# Nanobody designs against the FAD assembly factor SdhE

Target, SdhE from Pseudomonadota: MLAEVAKLRWRCRRGMRELDAILTNFLQTSYESLSVDDKVRFEALLELPDPELHAYLLGRYDATDANVEALLNRIRTEFHS

Starting nanobody, numbered sequentially along the chain: EVQLVESGGGLVQPGGSLRLSCVGSGRTFDDALTGWYRQAPGQEPEFLARITSGGSTKYADSVKGRFTISRDLAKSTVYLQMDYLKPEDTAVYYCNAFPLPTLSLAWGQGTQVTVSS

A model of the two together, with the target as the first chain:
């Protein structure tokens, strides 16, 4: 499980400075506490193209699934705290 | 709404093999993160394997080399080939899918695998 966090940390480095900072912060602070479902959701979000993921994290796109939107809100909030 | 149905579970002797199938509705797996998990009674759910939308696979260390995830997109099916089964592999096995177009996680209802003499 800790080895998986290290692999996810590498995947969070995508070459877009703002996106990297947001994802790395969340991975360090909160990923291990996520439910099984939210860990799946987080990994799936990392498969999105960088511009699309960035738009979700800025709140420019709304996720229709309430659980995905809640995860996005948590990521946003924890970055600014 | 995505629906997933697992099948292929059953009773098998130690050292045996099973292939689990997860049939999804429509074109669920074309652009989805898909995985297999298991849960034994009184235990936390355990990650086993996943295949990304692009076809990249990952396995838990406990099953690496014995289990293989694959998919057949034309049949809307994801498989888990399980070889060299052990009694500790006894559990209910679940598939899930996270289609990237909808971003909505779905789970199957599970299939029982029992490894016993």
């Amino acid at each position: 499980m800790l080895a998986e966090v290290a692999k996810l940390r590498w995947r969070c480095r995508r070459g877009m400075r703002e996106l990297d900072a947001i994802l790395t912060n969340f991975l360090q602070t909160s990923y291990e506490s996520l439910s099984v479902d939210d860990k799946v959701r987080f990994e799936a979000l990392l498969e999105l193209p960088d511009p699309e993921l960035h738009a979700y994290l800025l709140g420019r796109y709304d996720a229709t699934d309430a659980n995905v939107e809640a995860l996005l809100n948590r990521i946003r909030t924890e970055f600014h705290s | 709404e995505v629906q997933l149905v697992e099948s292929g579970g059953g009773l098998v002797q130690p050292g045996g093999s099973l292939r689990l199938s997860c049939v999804g509705s429509g074109r669920t797996f074309d652009d989805a993160l898909t995985g297999w998990y298991r849960q034994a009674p009184g235990q936390e759910p355990e990650f086993l394997a996943r295949i990304t939308s692009g076809g990249s696979t990952k396995y838990a260390d406990s099953v690496k080399g014995r289990f293989t995830i694959s998919r057949d997109l034309a049949k809307s099916t994801v498989y888990l080939q399980m070889d060299y089964l052990k009694p500790e592999d006894t559990a209910v096995y679940y598939c899930n899918a996270f289609p990237l177009p909808t971003l909505s996680l779905a789970w199957g209802q599970g299939t029982q695998v029992t490894v016993s003499s």

All structures and binding outcomes here are computational predictions, not measurements.

## Design 1

K58V, F98W and L100K in the binder, compared with the starting design, produce far looser predicted binding. Originally, K58 in CDR2 forms salt bridges with target E4 and E43, while in CDR3 F98 rests against target R41, A44 and V68, and L100 against A44 and E47. The variant cannot be placed reliably, so its contacts are unknown.

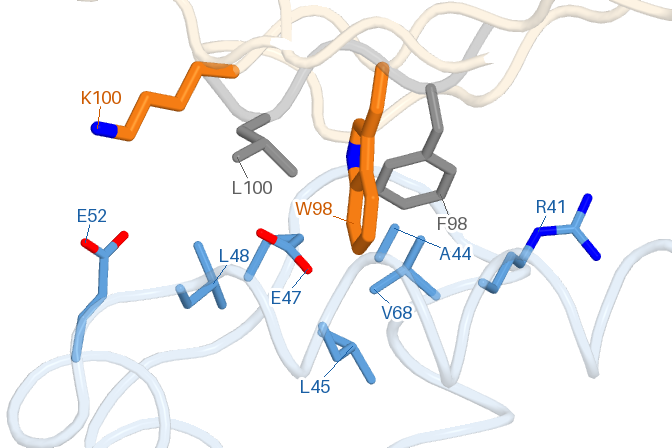
F98W and L100K near target R41, A44, E47 and V68, with old side chains gray, new ones orange and target residues blue. Here and below, any dashes link polar atoms that lie close in one sampled model; the description keeps to bonds found in a majority of the models.

## Design 2

When introduced into the starting binder, L100K, L103Y and S104D severely impair predicted binding. In CDR3, L103 lies against target Y56 and V68, and S104 hydrogen-bonds to target D65. No dependable pose emerges, but an aspartate at 104 could repel D65.

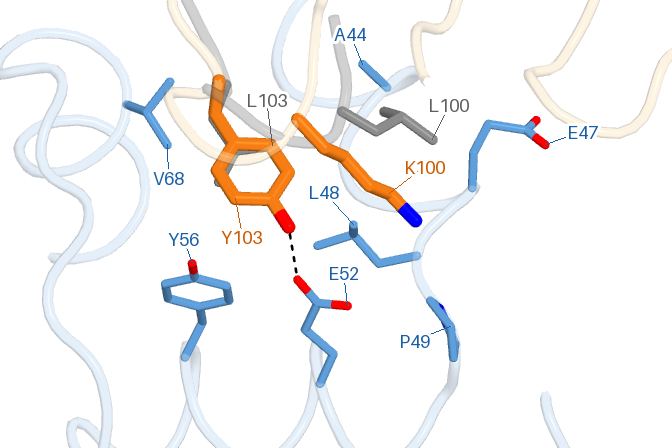
L103Y and L100K near target A44, E47, Y56 and V68.

## Design 3

The binder with L100F, L103I and L105F is predicted to fall far short of the running best. Its placement is uncertain. All the replacements are hydrophobic, so shape may matter for these leucines, including L105, which sits against target D37 and V40.

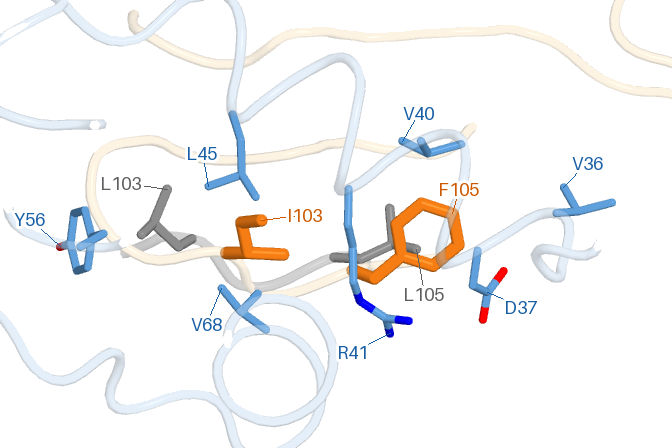
L103I and L105F overlaid on the earlier pose, near target D37, V40, Y56 and V68.

## Design 4

L33H, T102D and L105F produce far looser predicted binding than the running best. L33 in CDR1 originally covers target E43 and A44, and T102 grazes target T64. Histidine makes position 33 more polar, and aspartate could bring negative charge near target D65, but no reliable pose identifies the cause.

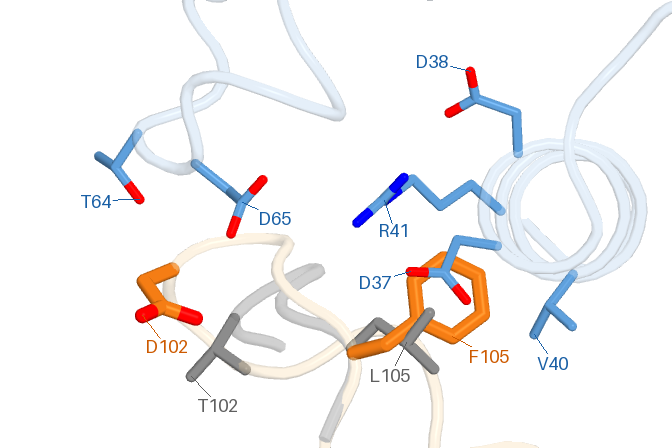
L105F and T102D overlaid on the earlier pose, near target D37, V40, T64 and D65.

## Design 5

When introduced into this binder, S53R, F98Y and L103N impair predicted binding. S53 in CDR2 originally hydrogen-bonds to target E47. The new pose is unresolved, though the other edits add polar groups where the binder meets target V68, which may be unfavorable.

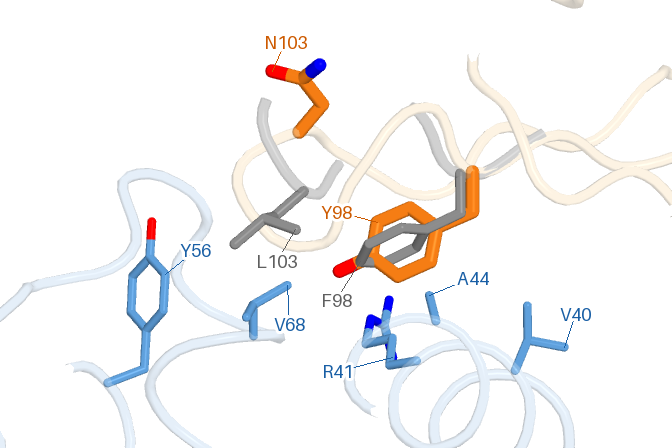
F98Y and L103N near target R41, A44, Y56 and V68.

## Design 6

The binder with S53V, L100Y and S104T is predicted to outbind the running best by a wide margin, and replaces it. Y100 keeps the leucine's contact with target A44, reaches L48 and hydrogen-bonds to the A44 backbone. T104 preserves the bond to target D65. V53 gives up the bonds to target E47, and binder K58 loses its salt bridge with E43, while binder R50 no longer sits near the like-charged target R11. Tyrosine's combination of ring and hydrogen bond plausibly helps, although no edit is isolated.

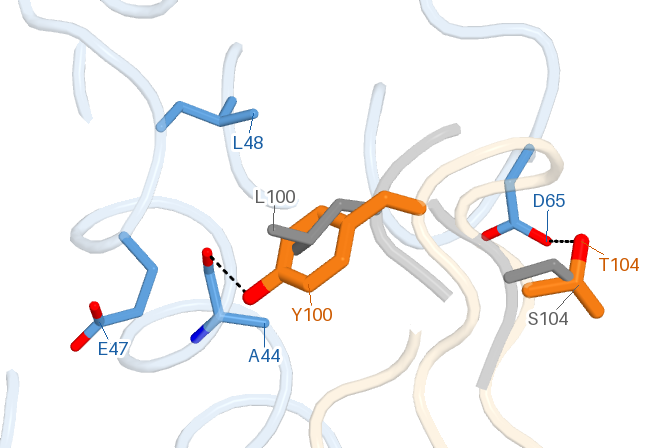
L100Y and S104T near target A44, E47, L48 and D65.

## Design 7

T28V, L33F and K58P produce tighter predicted binding than the running best and are carried forward. F33 extends the leucine's contact with target E43 and A44 to V40 and E47, suggesting that a broad ring suits this helix face. Position 28 has no lasting target contact before or after, and P58 gives up only a marginal touch on target E43.

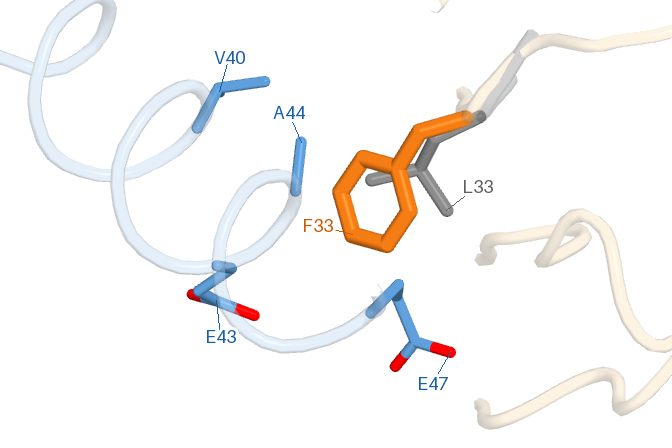
L33F near target V40, E43, A44 and E47, with the old binder overlaid on the new pose.

## Design 8

When introduced into this binder, F33M, L103V and T104N severely impair predicted binding. They remove the ring over target A44, shorten the side chain now meeting target A63 and V68, and change the partner of D65. Lost packing is plausible, but the variant has no trustworthy pose.

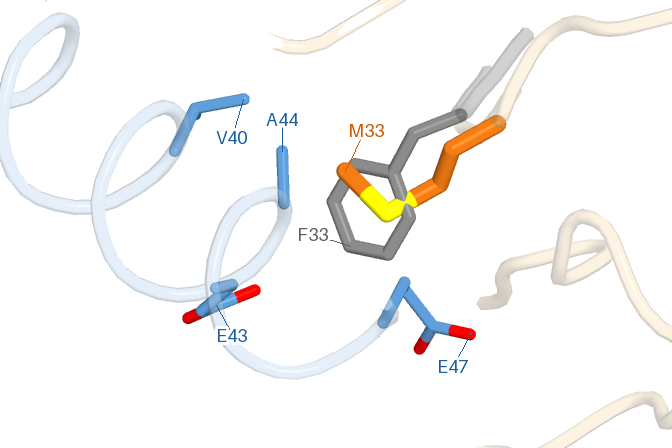
F33M near target V40, E43, A44 and E47.

## Design 9

The binder with T52S, T102V and L105D is predicted to underperform the running best by far. Beforehand, T52 touches target E47, T102 makes a backbone hydrogen bond with T64, and L105 lies against D37, V40 and R41. The new contacts are uncertain, but D105 would trade a nonpolar contact for negative charge beside target D37.

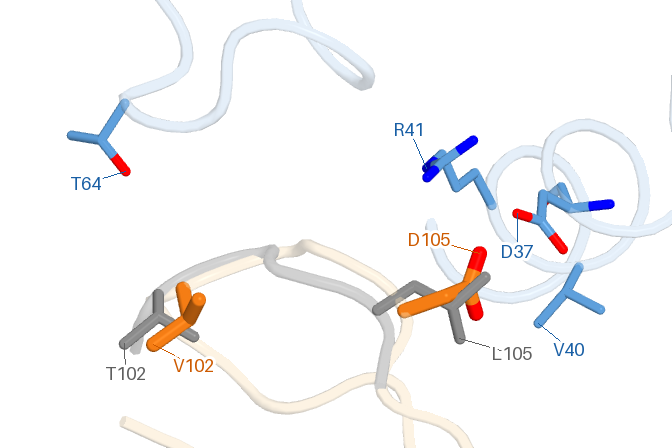
L105D and T102V overlaid on the earlier pose, near target D37, V40, R41 and T64.

## Design 10

D30E, P58R and P101R produce tighter predicted binding, and this design becomes the running best. R58 forms a salt bridge with target E43, where proline offered no contact. Positions 30 and 101 make no persistent target contact before or after. The bridge is the most visible explanation, though added positive charge at 101 might also suit this acidic surface.

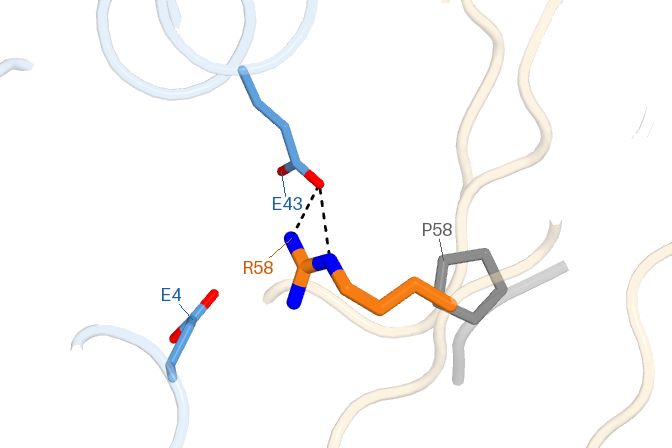
P58R near target E4 and E43.

## Design 11

When introduced into this binder, R58K, N96V and F98Q severely impair predicted binding. Lysine retains the charge that paired with target E43, and N96 only brushed target V40. Glutamine, however, removes the ring contacting target R41, A44 and V68. That loss is a reasonable suspect, with no reliable pose to confirm it.

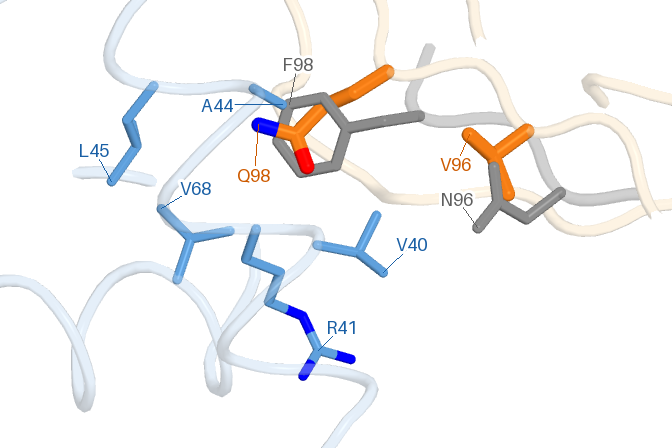
F98Q and N96V near target V40, R41, A44 and V68.

## Design 12

The binder with T52K, N96F and L105H is predicted to trail the running best badly. Lysine might have paired with target E47, which T52 touches, but no convincing pose appears. Rings at both 96 and 105 could crowd target V40.

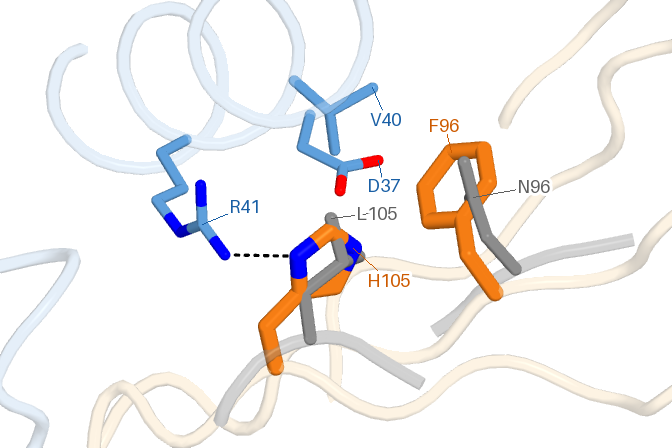
L105H and N96F near target D37, V40 and R41.

## Design 13

Y100V, T102F and L105Y produce far looser predicted binding than the running best. V100 touches target A44 and E47 but loses L48 and the backbone hydrogen bond, while F102 makes no lasting contact. Y105 gains a hydrogen bond to target D37, yet the binder shifts, and its framework residues Y37 and P45 leave target V36. The new bond apparently does not offset these losses.

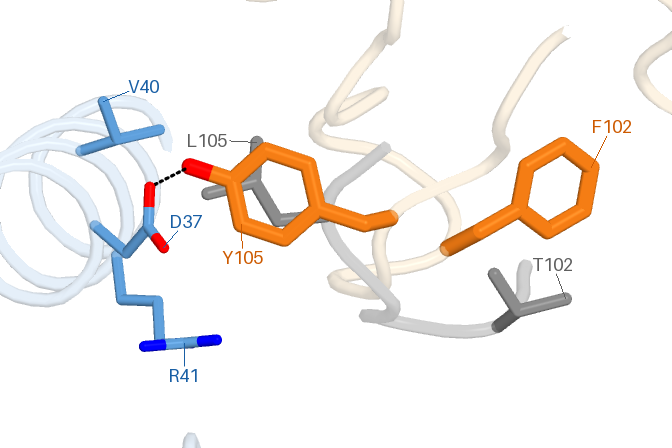
L105Y and T102F near target D37, V40 and R41.

## Design 14

When introduced into this binder, R50H, Y59N and T104S have essentially no effect on predicted binding, and the running best stays. H50 loses the arginine's salt bridges with target E43 and E47, S104 only grazes target D65, and position 59 stays marginal at target K7. These salt bridges and the bond to D65 thus seem dispensable here, unless the edits compensate for one another.

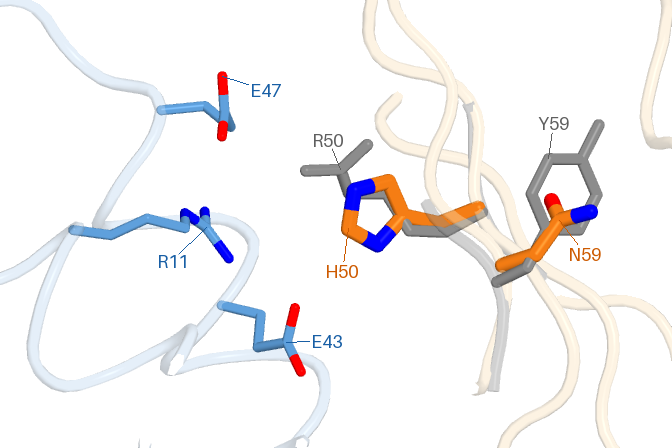
R50H and Y59N near target R11, E43 and E47.

## Design 15

The binder with F33L, R58K and Y100F is predicted to underperform the running best. L33 retains only target A44, and K58 fails to hold E43. F100 still covers target A44 and L48 but lacks the hydroxyl and loses the backbone hydrogen bond. Each edit removes an interaction, so the cost cannot be assigned to one.

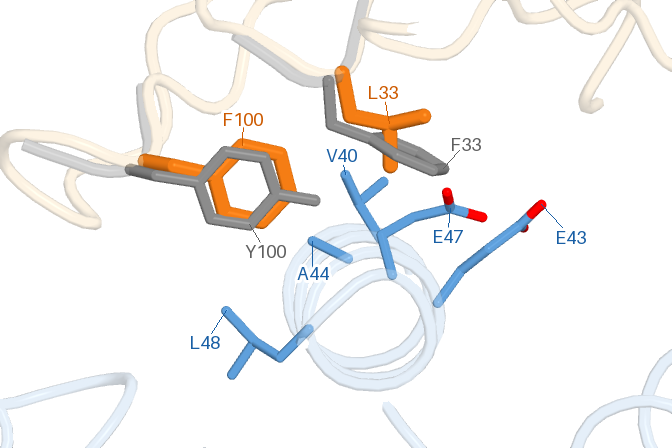
F33L and Y100F near target E43, A44, E47 and L48.

## Design 16

R58Y, L103V and T104L produce far looser predicted binding than the running best. Y58 gives up the salt bridge with target E43 and merely skims E47. V103 keeps target V68 but exchanges A63 for D65, and L104 rests against D65 without hydrogen bonding. Surrounding that carboxylate with nonpolar side chains may be costly.

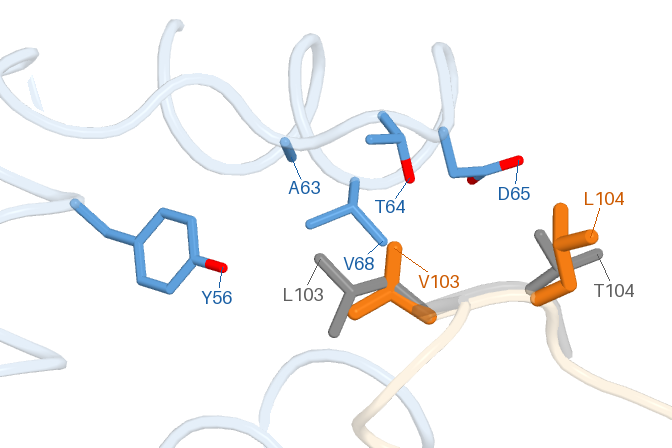
L103V and T104L near target A63, D65 and V68.

## Design 17

When introduced into this binder, Y59L, Y100V and L103F severely impair predicted binding. L59, like the tyrosine, hardly reaches target K7. F103 adds target L45 and Y56 to the leucine's contacts, but V100 disengages from the target, and binder F33 and Y37 lose target E43 and V36, respectively. Broader contact at 103 does not appear to make up for this.

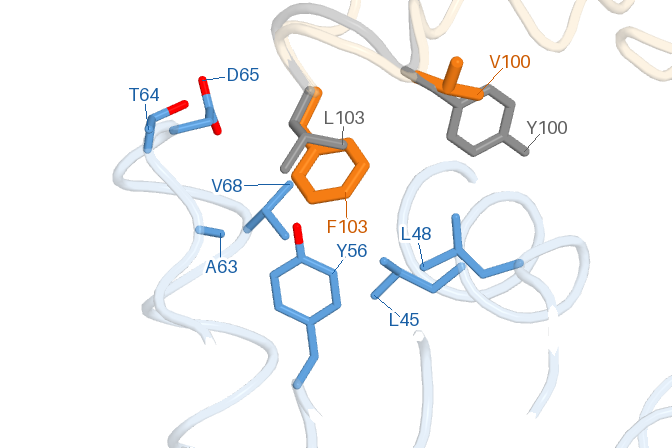
L103F and Y100V near target L45, L48, Y56, A63 and V68.

## Design 18

The binder with F33N, N96F and T102H is predicted to underperform the running best. N33 keeps target A44 but loses E43 and E47. F96 makes fuller contact with target V40, while position 102 remains at the fringe of T64 and D65. The smaller footprint at 33 is the likeliest explanation.

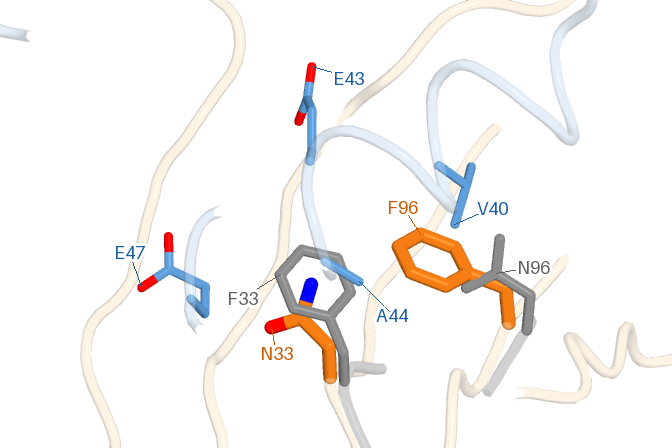
F33N and N96F near target V40, E43, A44 and E47.

## Design 19

R50N, R58K and Y100I produce looser predicted binding than the running best. N50 replaces the arginine's salt bridges with a hydrogen bond to target E43, and K58 maintains the bridge to E43. I100 loses the bond to the target A44 backbone and only grazes E47 and L48. Since design 14 tolerates losing R50, the tyrosine is the stronger suspect.

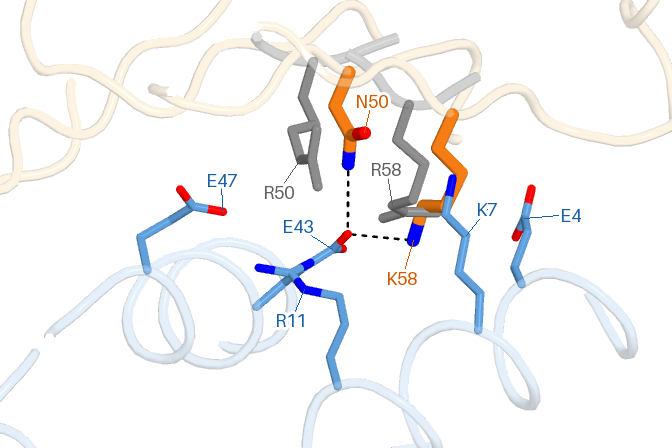
R58K and R50N near target E4, E43 and E47.

## The final design

Design 10 is the best overall, with a confidently modelled interface and far stronger predicted binding than the start. It carries T28V, D30E, L33F, S53V, K58R, L100Y, P101R and S104T.

Final sequence: EVQLVESGGGLVQPGGSLRLSCVGSGRVFEDAFTGWYRQAPGQEPEFLARITVGGSTRYADSVKGRFTISRDLAKSTVYLQMDYLKPEDTAVYYCNAFPYRTLTLAWGQGTQVTVSS

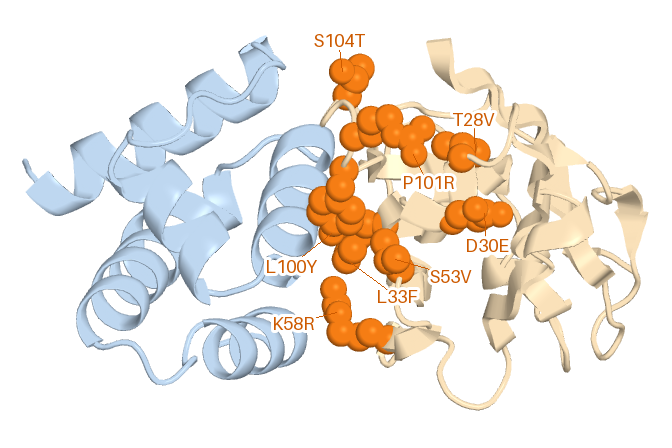
The final complex, with the target pale blue, the binder pale orange and side chains that differ from the start as orange spheres.

## What the predictions favor for SdhE

The predictions favor aromatic side chains around target A44, whose small size plausibly leaves room for rings. Binder F33 spans target E43, A44 and E47, F98 meets R41, A44 and V68, and Y100 covers L48 while hydrogen-bonding to the A44 backbone. Every design that gives up one of these residues fares worse, although always with other edits present.

Leucine is favored at binder 103, against target A63 and V68, and at 105, against D37 and V40. Neither aromatic nor polar replacements appear in any improved design. Framework residues Y37, P45 and W107 complete the interface around target V36, with W107 also hydrogen-bonding to D37.

Among polar positions, arginine at binder 58 pairs with target E43, more consistently than lysine does. A small hydroxyl side chain, threonine or serine, suits position 104 beside target D65. The salt bridges of binder R50 appear less important.

The predictions argue against acidic side chains near target D37 or D65, against shrinking the aromatic residues, and against gaining a local contact at the expense of those around target A44 and V36.